Researcher: The starting design is a 79-residue minibinder against a putative conserved membrane protein from Synechococcales.

Target: MPPPGVSVPDGDAILKLERRSRSQGSGLTAPQMEGAWLLSRLWSRQQARPLAAAALLRPLAATLELHPGSDGALAVTNSVQLGRLQLRFDGAGELRGRRPLLLFWFERLQLRWGERLLLQKALQRPEPRALPFFALIATGQQGDGAWLVARGRGGGLALWQKAPLSRSSAAAPH

Starting binder: MSLKEEVKKILKEKDFKNEKDIIEYLFKLMKLMRNIIFAMMNTDDPKTFKYLADLFKEVYKEVIKVIKELEKEEKKKKK

Folding the sequences together gives this model.
């Protein structure tokens, strides 16, 4: 049951938060990012209003999972899901700088049908200068809900809302 | 090759002889959908966003159809 009354910032509020994050940093820390985050809204770089076509993404349950690791790195999972079919990327990331930037890379790609692994591929880590990143802007809490907003390396603006953790969370390595 | 041309090429590769063919096709389609989402997150042009959204719809419809084929193959393999 989704928490009622979770309020997320509108585009104008996000742009104000972004100006603050660029000058002072966002203050976000790895623990605040812990969990599974469902992609909920998108803006183009210069738009204050969310793009209406982004509603097409809801059925995909596009998810970003972030879990702190034993050495300060984060385990990162990105997935899209449609019914029982899931495309899942697993890898790692790190927070860098004052804003911070969440840099990330993927090492494994899986196609799953429920619990059944249909296909798996190893992925090569990009060169450090080519790593994708999100410039983190802000997070907020309301009731049991949370939201996270960031600007991607290519300039798009994304907002996620916190979701229940997946069953296969990235635990500490053995 | 443009993303539109890639989508058209992949949609024409539909030739299912067995479950493996279905799985490989679904893999390509799901990667396309994820790549389109990533492109939407990285554009600052509403016209380009609309174009990508329309392209996404096309691939999404195909994925739904092909999932039904995987379900049929799964039922055949119960025995």
């Amino acid at each position: 049951m989704p928490p009622p009354g979770v309020s997320v910032p509108d585009g104008d509020a996000i742009l104000k938060l972004e100006r603050r994050s660029r000058s002072q940093g966002s203050g976000l820390t790895a623990p605040q990012m812990e969990g599974a985050w469902l992609l909920s809204r998108l803006w183009s770089r210069q738009q204050a209003r969310p793009l209406a076509a982004a509603a097409l993404l809801r059925p995909l349950a596009a998810t970003l999972e972030l879990h702190p690791g034993s050495d300060g790195a984060l385990a990162v999972t990105n997935s899209v899901q449609l019914g029982r079919l899931q495309l899942r990327f697993d890898g790692a990331g790190e927070l860098r700088g004052r804003r911070p930037l969440l840099l990330f890379w993927f090492e494994r790609l899986q196609l799953r049908w429920g619990e059944r692994l249909l296909l798996q591929k190893a992925l090569q880590r990009p060169e450090p200068r080519a790593l994708p990143f999100f410039a983190l802007i802000a997070t907020g809490q309301q009731g049991d809900g949370a939201w996270l907003v960031a600007r991607g390396r290519g300039g798009g603006l994304a907002l996620w809302q916190k979701a229940p953790l997946s069953r296969s969370s990235a635990a500490a390595p053995h | 090759m443009s993303l539109k041309e890639e989508v058209k090429k992949i949609l024409k590769e539909k030739d299912f002889k067995n479950e493996k063919d279905i799985i490989e096709y679904l893999f390509k389609l799901m990667k396309l959908m994820r790549n389109i989402i990533f492109a939407m997150m990285n554009t600052d042009d509403p016209k380009t966003f609309k174009y990508l959204a329309d392209l996404f719809k096309e691939v999404y419809k195909e994925v739904i159809k092909v999932i039904k084929e995987l379900e049929k193959e799964e039922k055949k393999k119960k025995k």

How does it sit?

Modeller: Every structure and outcome here is computed rather than measured. The binder's second helix lays I23, L26, F27 and M30 across hydrophobic target strands, with M41 farther along against target L42 and F134. Its third helix covers target L56, L60, L82 and W113. Salt bridges join binder E19 to target R116 and binder E74 to target R84.

Researcher: Take L26M+I37G+D44P. In the second helix, L26 rests on target L85 and I37 on target L57, while loop residue D44 meets target R45. Is this mutant worse at binding than the starting design, our incumbent?

Modeller: Yes, it is predicted to be worse. M26 adds target L111, but binder F27 loses it. G37 scarcely reaches target L57, and P44 gives up R45. Glycine removes packing and favors helices poorly, which may contribute.

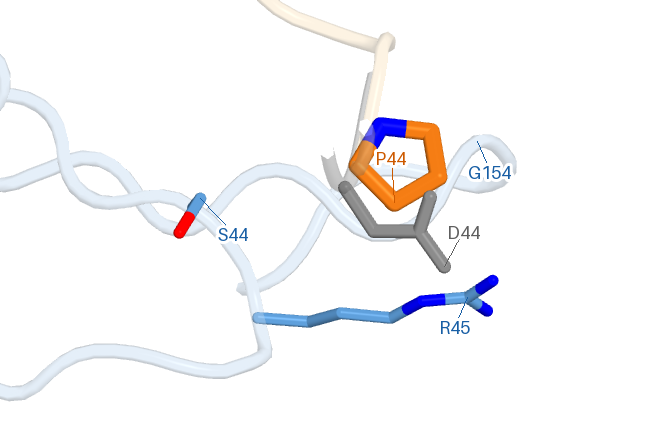
D44P beside target S44, R45 and G154, with the old side chain gray, the new one orange and target residues blue. These views use one predicted model apiece and draw its polar contacts as dashes; the text counts only contacts that most of the models share.

Researcher: In S2N+D15T+L26F+N42Q, loop residues S2 and D15 have no lasting target contact, L26 touches target L85, and N42 hydrogen-bonds to the backbone of target G154. Say this impairs recognition. True?

Modeller: True, recognition is predicted to suffer. N2 and T15 stay clear, and Q42 bonds to the backbone of target R153 and G154. F26 keeps target L85, but binder F27 again loses target L111, so replacing L26 may disturb neighboring packing.

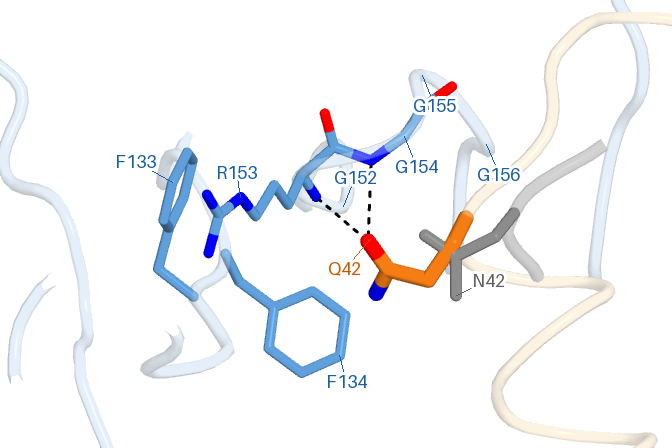
N42Q near target G152, R153 and G154.

Researcher: Will R34H+I64R let the binder engage more strongly? R34 hydrogen-bonds to target N78 and lies against F89; I64, in the third helix, touches target L82.

Modeller: Yes, more strongly in the prediction, making this the incumbent. H34 keeps both partners, R64 only grazes target L82, and binder D44 forms a salt bridge with target R45. Compact, largely neutral histidine may suit this greasy surface better than arginine, though neither substitution is isolated.

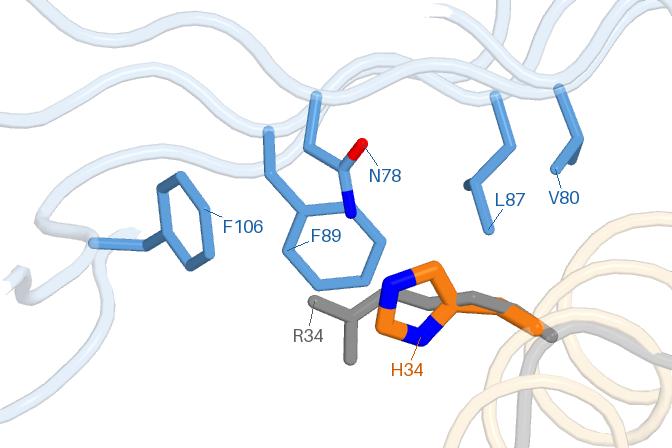
R34H among target N78, V80, L87 and F89.

Researcher: Compared with that incumbent, does E24Q+A53V improve binding? Binder E24 just brushes target L119, and binder A53 brushes target A53 and L56.

Modeller: No, predicted binding is on a par, so the incumbent stays. Both replacements remain marginal, probably too peripheral to matter much, although binder F49 loses target A54.

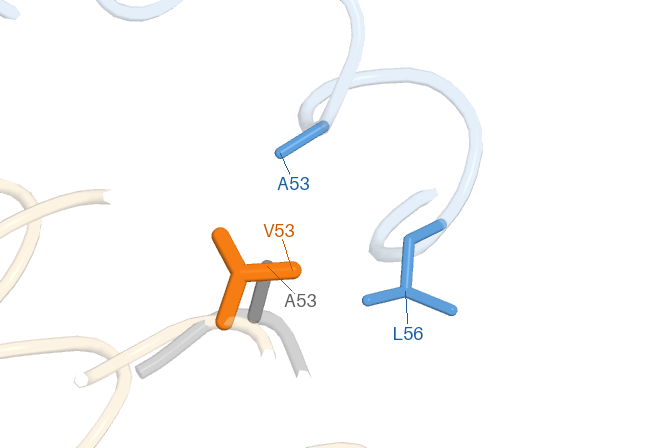
Binder A53V opposite target A53 and L56.

Researcher: What's the likely effect of E19D+E71A? E19 pairs with target R116, and third-helix E71 leans on target W113.

Modeller: Likely a loss in predicted binding. Neither new residue holds a target contact. Aspartate keeps the charge but seems too short for the salt bridge, and alanine lacks glutamate's stem to rest against the tryptophan.

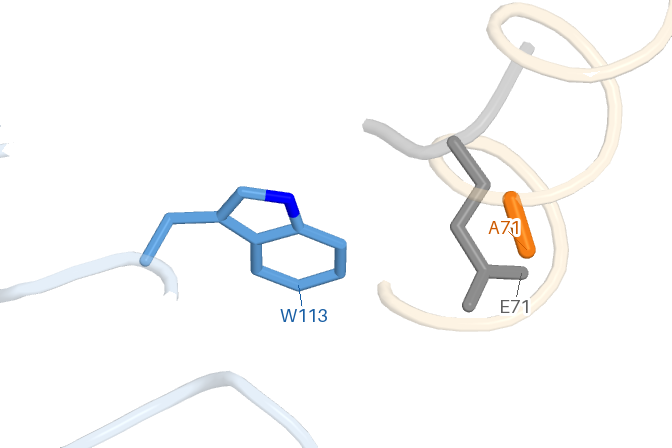
E71A beside target W113.

Researcher: Is M30L+K31R+L70M worse than the incumbent? M30 sits among target L85, L87 and L111, K31 lies along target L87 and L109, and L70 touches target W113.

Modeller: Yes, far worse by prediction. M70 retains W113, but L30 misses L111 and R31 disengages. Binder I23 and F27 also shed contacts. Branched leucine may fit poorly where slender methionine reaches between target side chains.

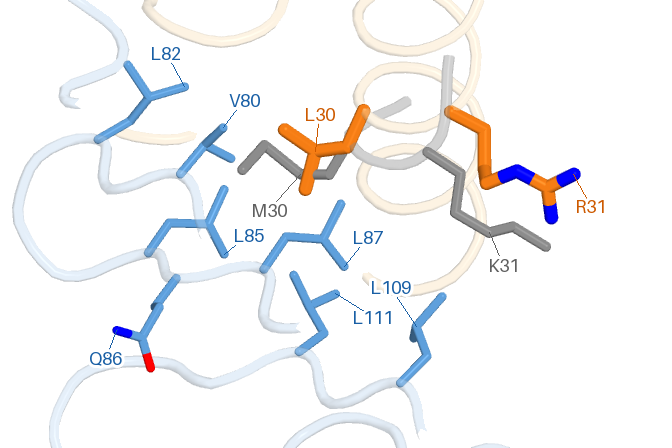
M30L and K31R facing target L85, L87, L109 and L111.

Researcher: Consider M30I+F49Y+K57F. M30 has those same partners. In the third helix, F49 touches target L42, L51, A53 and A54, and K57 touches target L56. Is it true that recognition would be impaired?

Modeller: True, the predicted loss is large. I30 also misses target L111, Y49 retains only target L51, and F57 hardly meets target L56. Branching at 30 is again suspect, and tyrosine's hydroxyl may be awkward in a nonpolar patch.

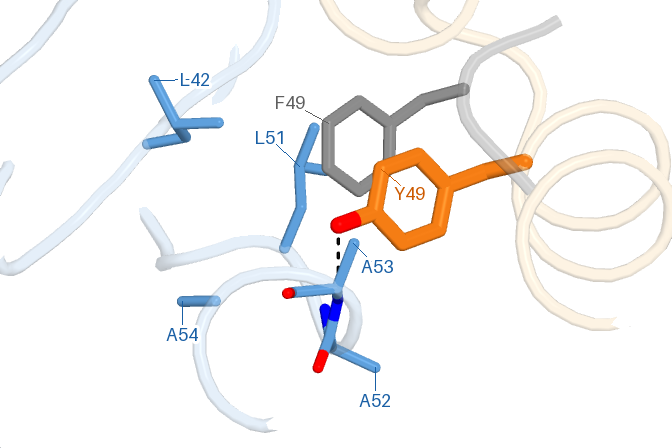
F49Y near target L42, L51, A53 and A54.

Researcher: Will F27W+A53P+Y60I strengthen engagement? F27 covers target L87, L109, L111, L119 and K121. Binder A53 is marginal, and Y60 lies on target P59 and L82.

Modeller: Yes, engagement is modelled as stronger, and this becomes the incumbent. W27 adds target Q110 and Q120, P53 meets target L51, and I60 only skims target L82. Binder M40 gains target L42 and L51, while H34 loses its hydrogen bond. The broader ring or the repacking around L51 could be responsible.

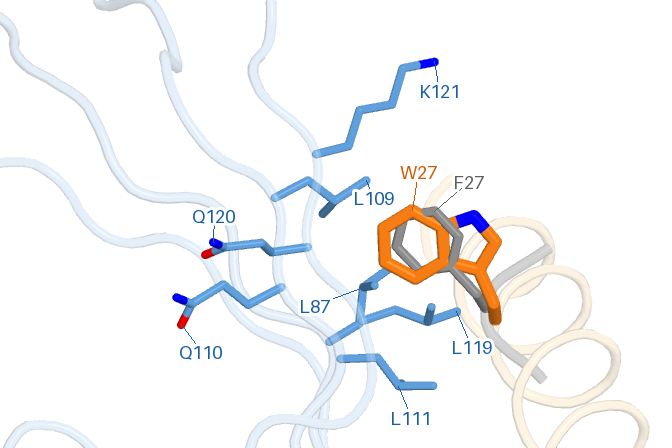
F27W against target L87, L109 to L111 and L119 to K121.

Researcher: Does K12A+W27L+M33I+F56L improve on it? K12, in the first helix, has no stable contact. W27 covers that broad patch, M33 touches target L60, and F56 touches target L56 and L60.

Modeller: Yes, predicted binding improves, and all four substitutions carry forward. A12 stays clear, and L27 keeps just target L119 and K121, so a large ring appears unnecessary. I33 adds target V80, and binder L56 keeps both leucines. Binder M30, F38 and M41 gain target Q81, P132 and L39 respectively. Smaller side chains may let the helices settle better.

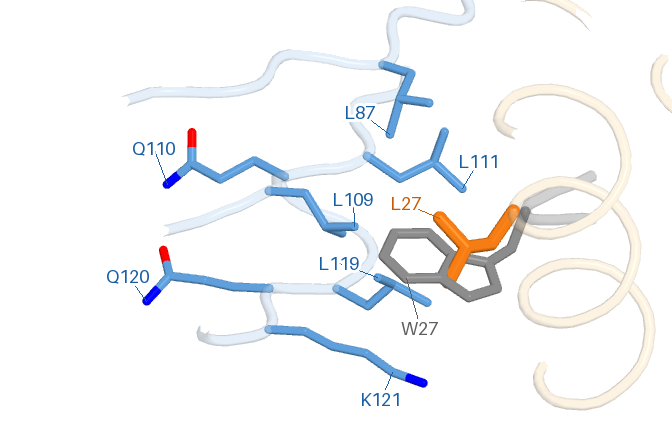
W27L near target L87, L111, L119 and K121.

Researcher: What should we expect from E19A+K31A+M40G+L56E? E19 pairs with target R116, K31 touches target L109, M40 covers target L42 and L51, and binder L56 meets target L56 and L60.

Modeller: Likely weaker binding, according to the prediction. A19 loses the salt bridge, A31 and G40 make only glancing contact, and E56 loses target L60. Stripping packing and putting a charge beside leucines could both hurt.

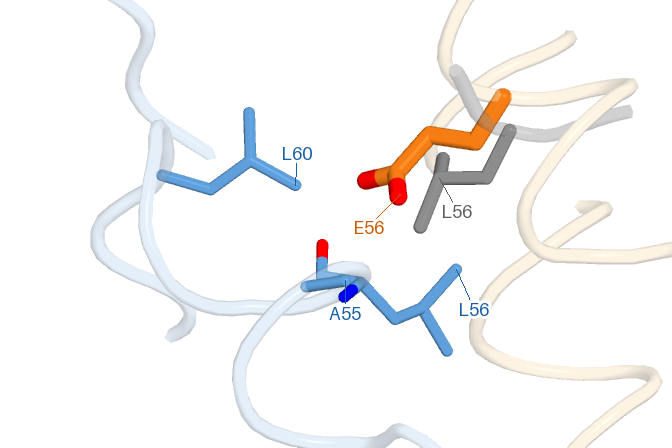
Binder L56E facing target A55, L56 and L60.

Researcher: Is H34S+D44Q+I60F+V63R worse than the incumbent? H34 rests on target F89, and D44 touches target R45 and shares a backbone hydrogen bond with G154. I60 meets target L60 and L82, and V63 meets target L82.

Modeller: Yes, it is computed to be worse. F60 adds target L56, and R63 adds target L85 and bonds to L82's backbone. But S34 and Q44 nearly let go, and binder M30, I33 and M41 lose contacts. Those losses plausibly outweigh the gains.

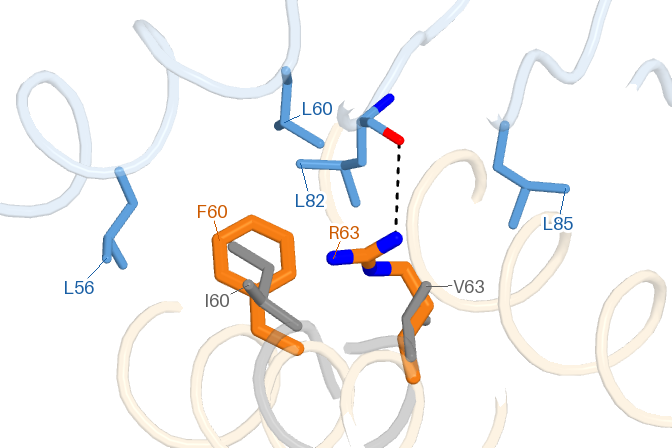
I60F and V63R near target L56, L60, L82 and L85.

Researcher: Now E19N+L27V+F49E+L56P. E19 pairs with target R116, L27 touches target L119 and K121, F49 lies on target W43, S44 and L51, and binder L56 meets target L56 and L60. Recognition would suffer: true?

Modeller: True, severely so in the prediction. No reliable bound arrangement emerges, so the new contacts are unknown. Proline within the third helix, a charge replacing phenylalanine, and the loss of E19's charge are all plausible causes.

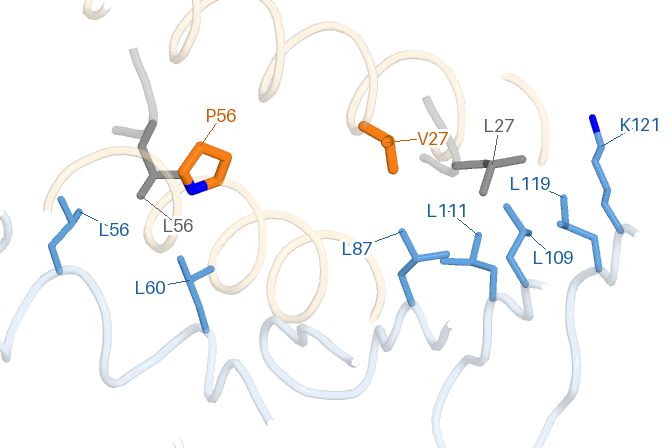
L27V and L56P, overlaid on the earlier design's pose, near target L56, L60, L119 and K121.

Researcher: Will M41T+N42Q+F49L engage more strongly? M41 touches target L39, L42, F134 and A158, with a backbone bond to G156. N42 meets target G152 and bonds to R153's backbone. F49 sits as before.

Modeller: No, about as strongly by prediction, so it isn't kept. T41 preserves the packing but loses the backbone bond, Q42 adds backbone bonds to target G154, G155 and G156, and L49 loses target W43. Gains and losses may cancel.

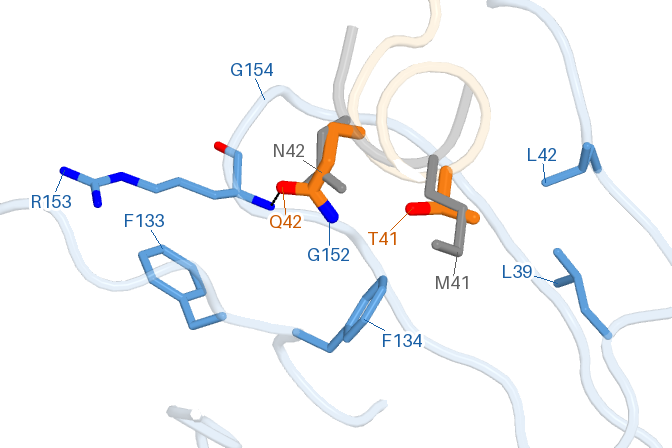
M41T and N42Q near target L39, L42, F134 and G152 to G154.

Researcher: Does M30L+L56F improve on the incumbent? M30 now touches target V80, Q81, L85, L87 and L111, and binder L56 still meets target L56 and L60.

Modeller: No, predicted binding declines sharply. F56 keeps both leucines, whereas L30 retains only target L85 and L87, and binder L27, I33 and M41 lose contacts. Earlier incumbents accommodated F56, so losing methionine's reach is the likelier cause.

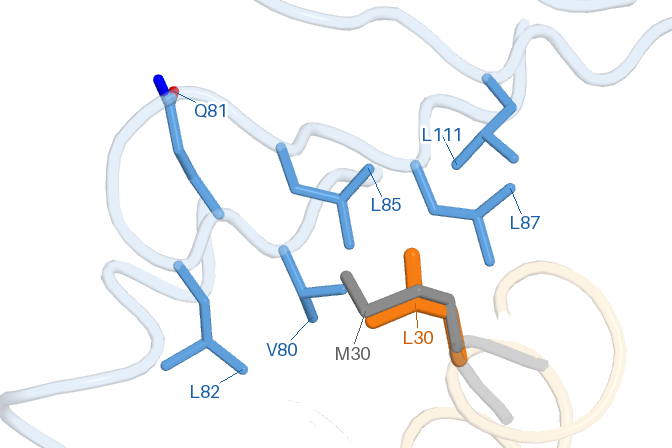
M30L among target V80, Q81, L85, L87 and L111.

Researcher: What's the likely effect of K20E+N42Q? K20, in the second helix, has no persistent contact; N42 sits against target G152 and R153.

Modeller: Likely no real change in predicted binding, and the incumbent stands. E20 stays clear. Q42 keeps the bond to target R153 and adds a backbone bond to G154, while binder M41, F49 and P53 lose contacts. Either amide seems acceptable here.

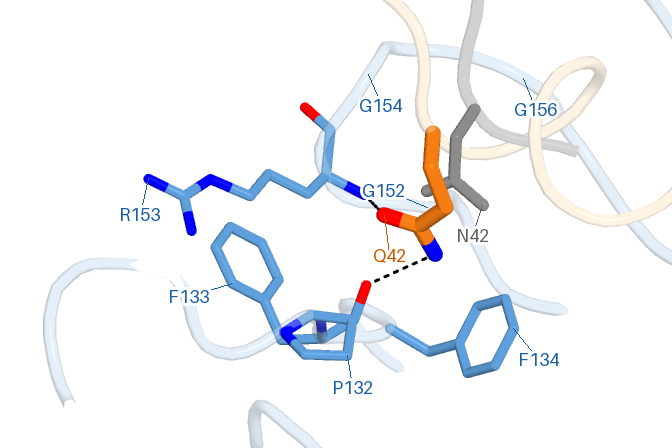
N42Q beside target G152, R153, G154 and G156.

Researcher: Which design comes out best overall?

Modeller: The one carrying K12A+F27L+M33I+R34H+A53P+F56L+Y60I+I64R, predicted to bind far better than the start, with a confidently modelled interface.

Final binder: MSLKEEVKKILAEKDFKNEKDIIEYLLKLMKLIHNIIFAMMNTDDPKTFKYLPDLLKEVIKEVRKVIKELEKEEKKKKK

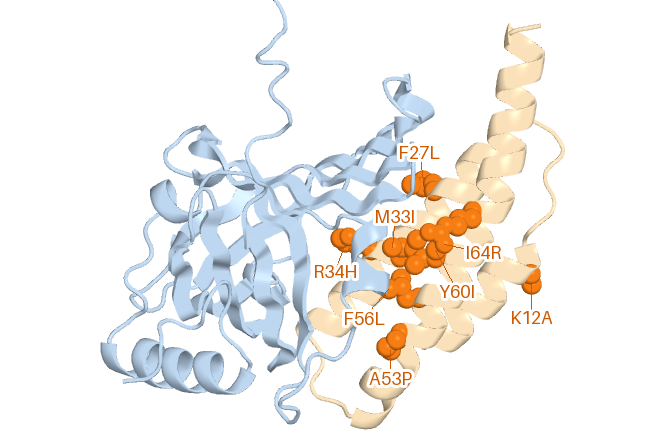
The final complex, with the target pale blue, the binder pale orange and side chains differing from the start as orange spheres.

Researcher: What does this target want from a binder?

Modeller: The predictions favor a hydrophobic face on the second and third helices, with methionine at binder position 30 reaching across target V80, L85, L87 and L111. Every mutant with leucine or isoleucine there fares far worse.

Around it, they favor L26, leucine or an aromatic at 27, I33 and H34, with M40 and phenylalanine or leucine at 49 covering target L51. Nonpolar residues at 56 and 60 suit the patch of target L56, L60 and L82. At the margins, they favor E19 for its reach to target R116, E71 against target W113, D44 beside target R45, and an amide at 42.

They disfavor glycine at packing positions, charge at 49 or 56, and proline at 56, although P53 is accommodated. Since substitutions always come in groups, these preferences are inferences, and extra bulk or contacts alone do not ensure better predicted binding.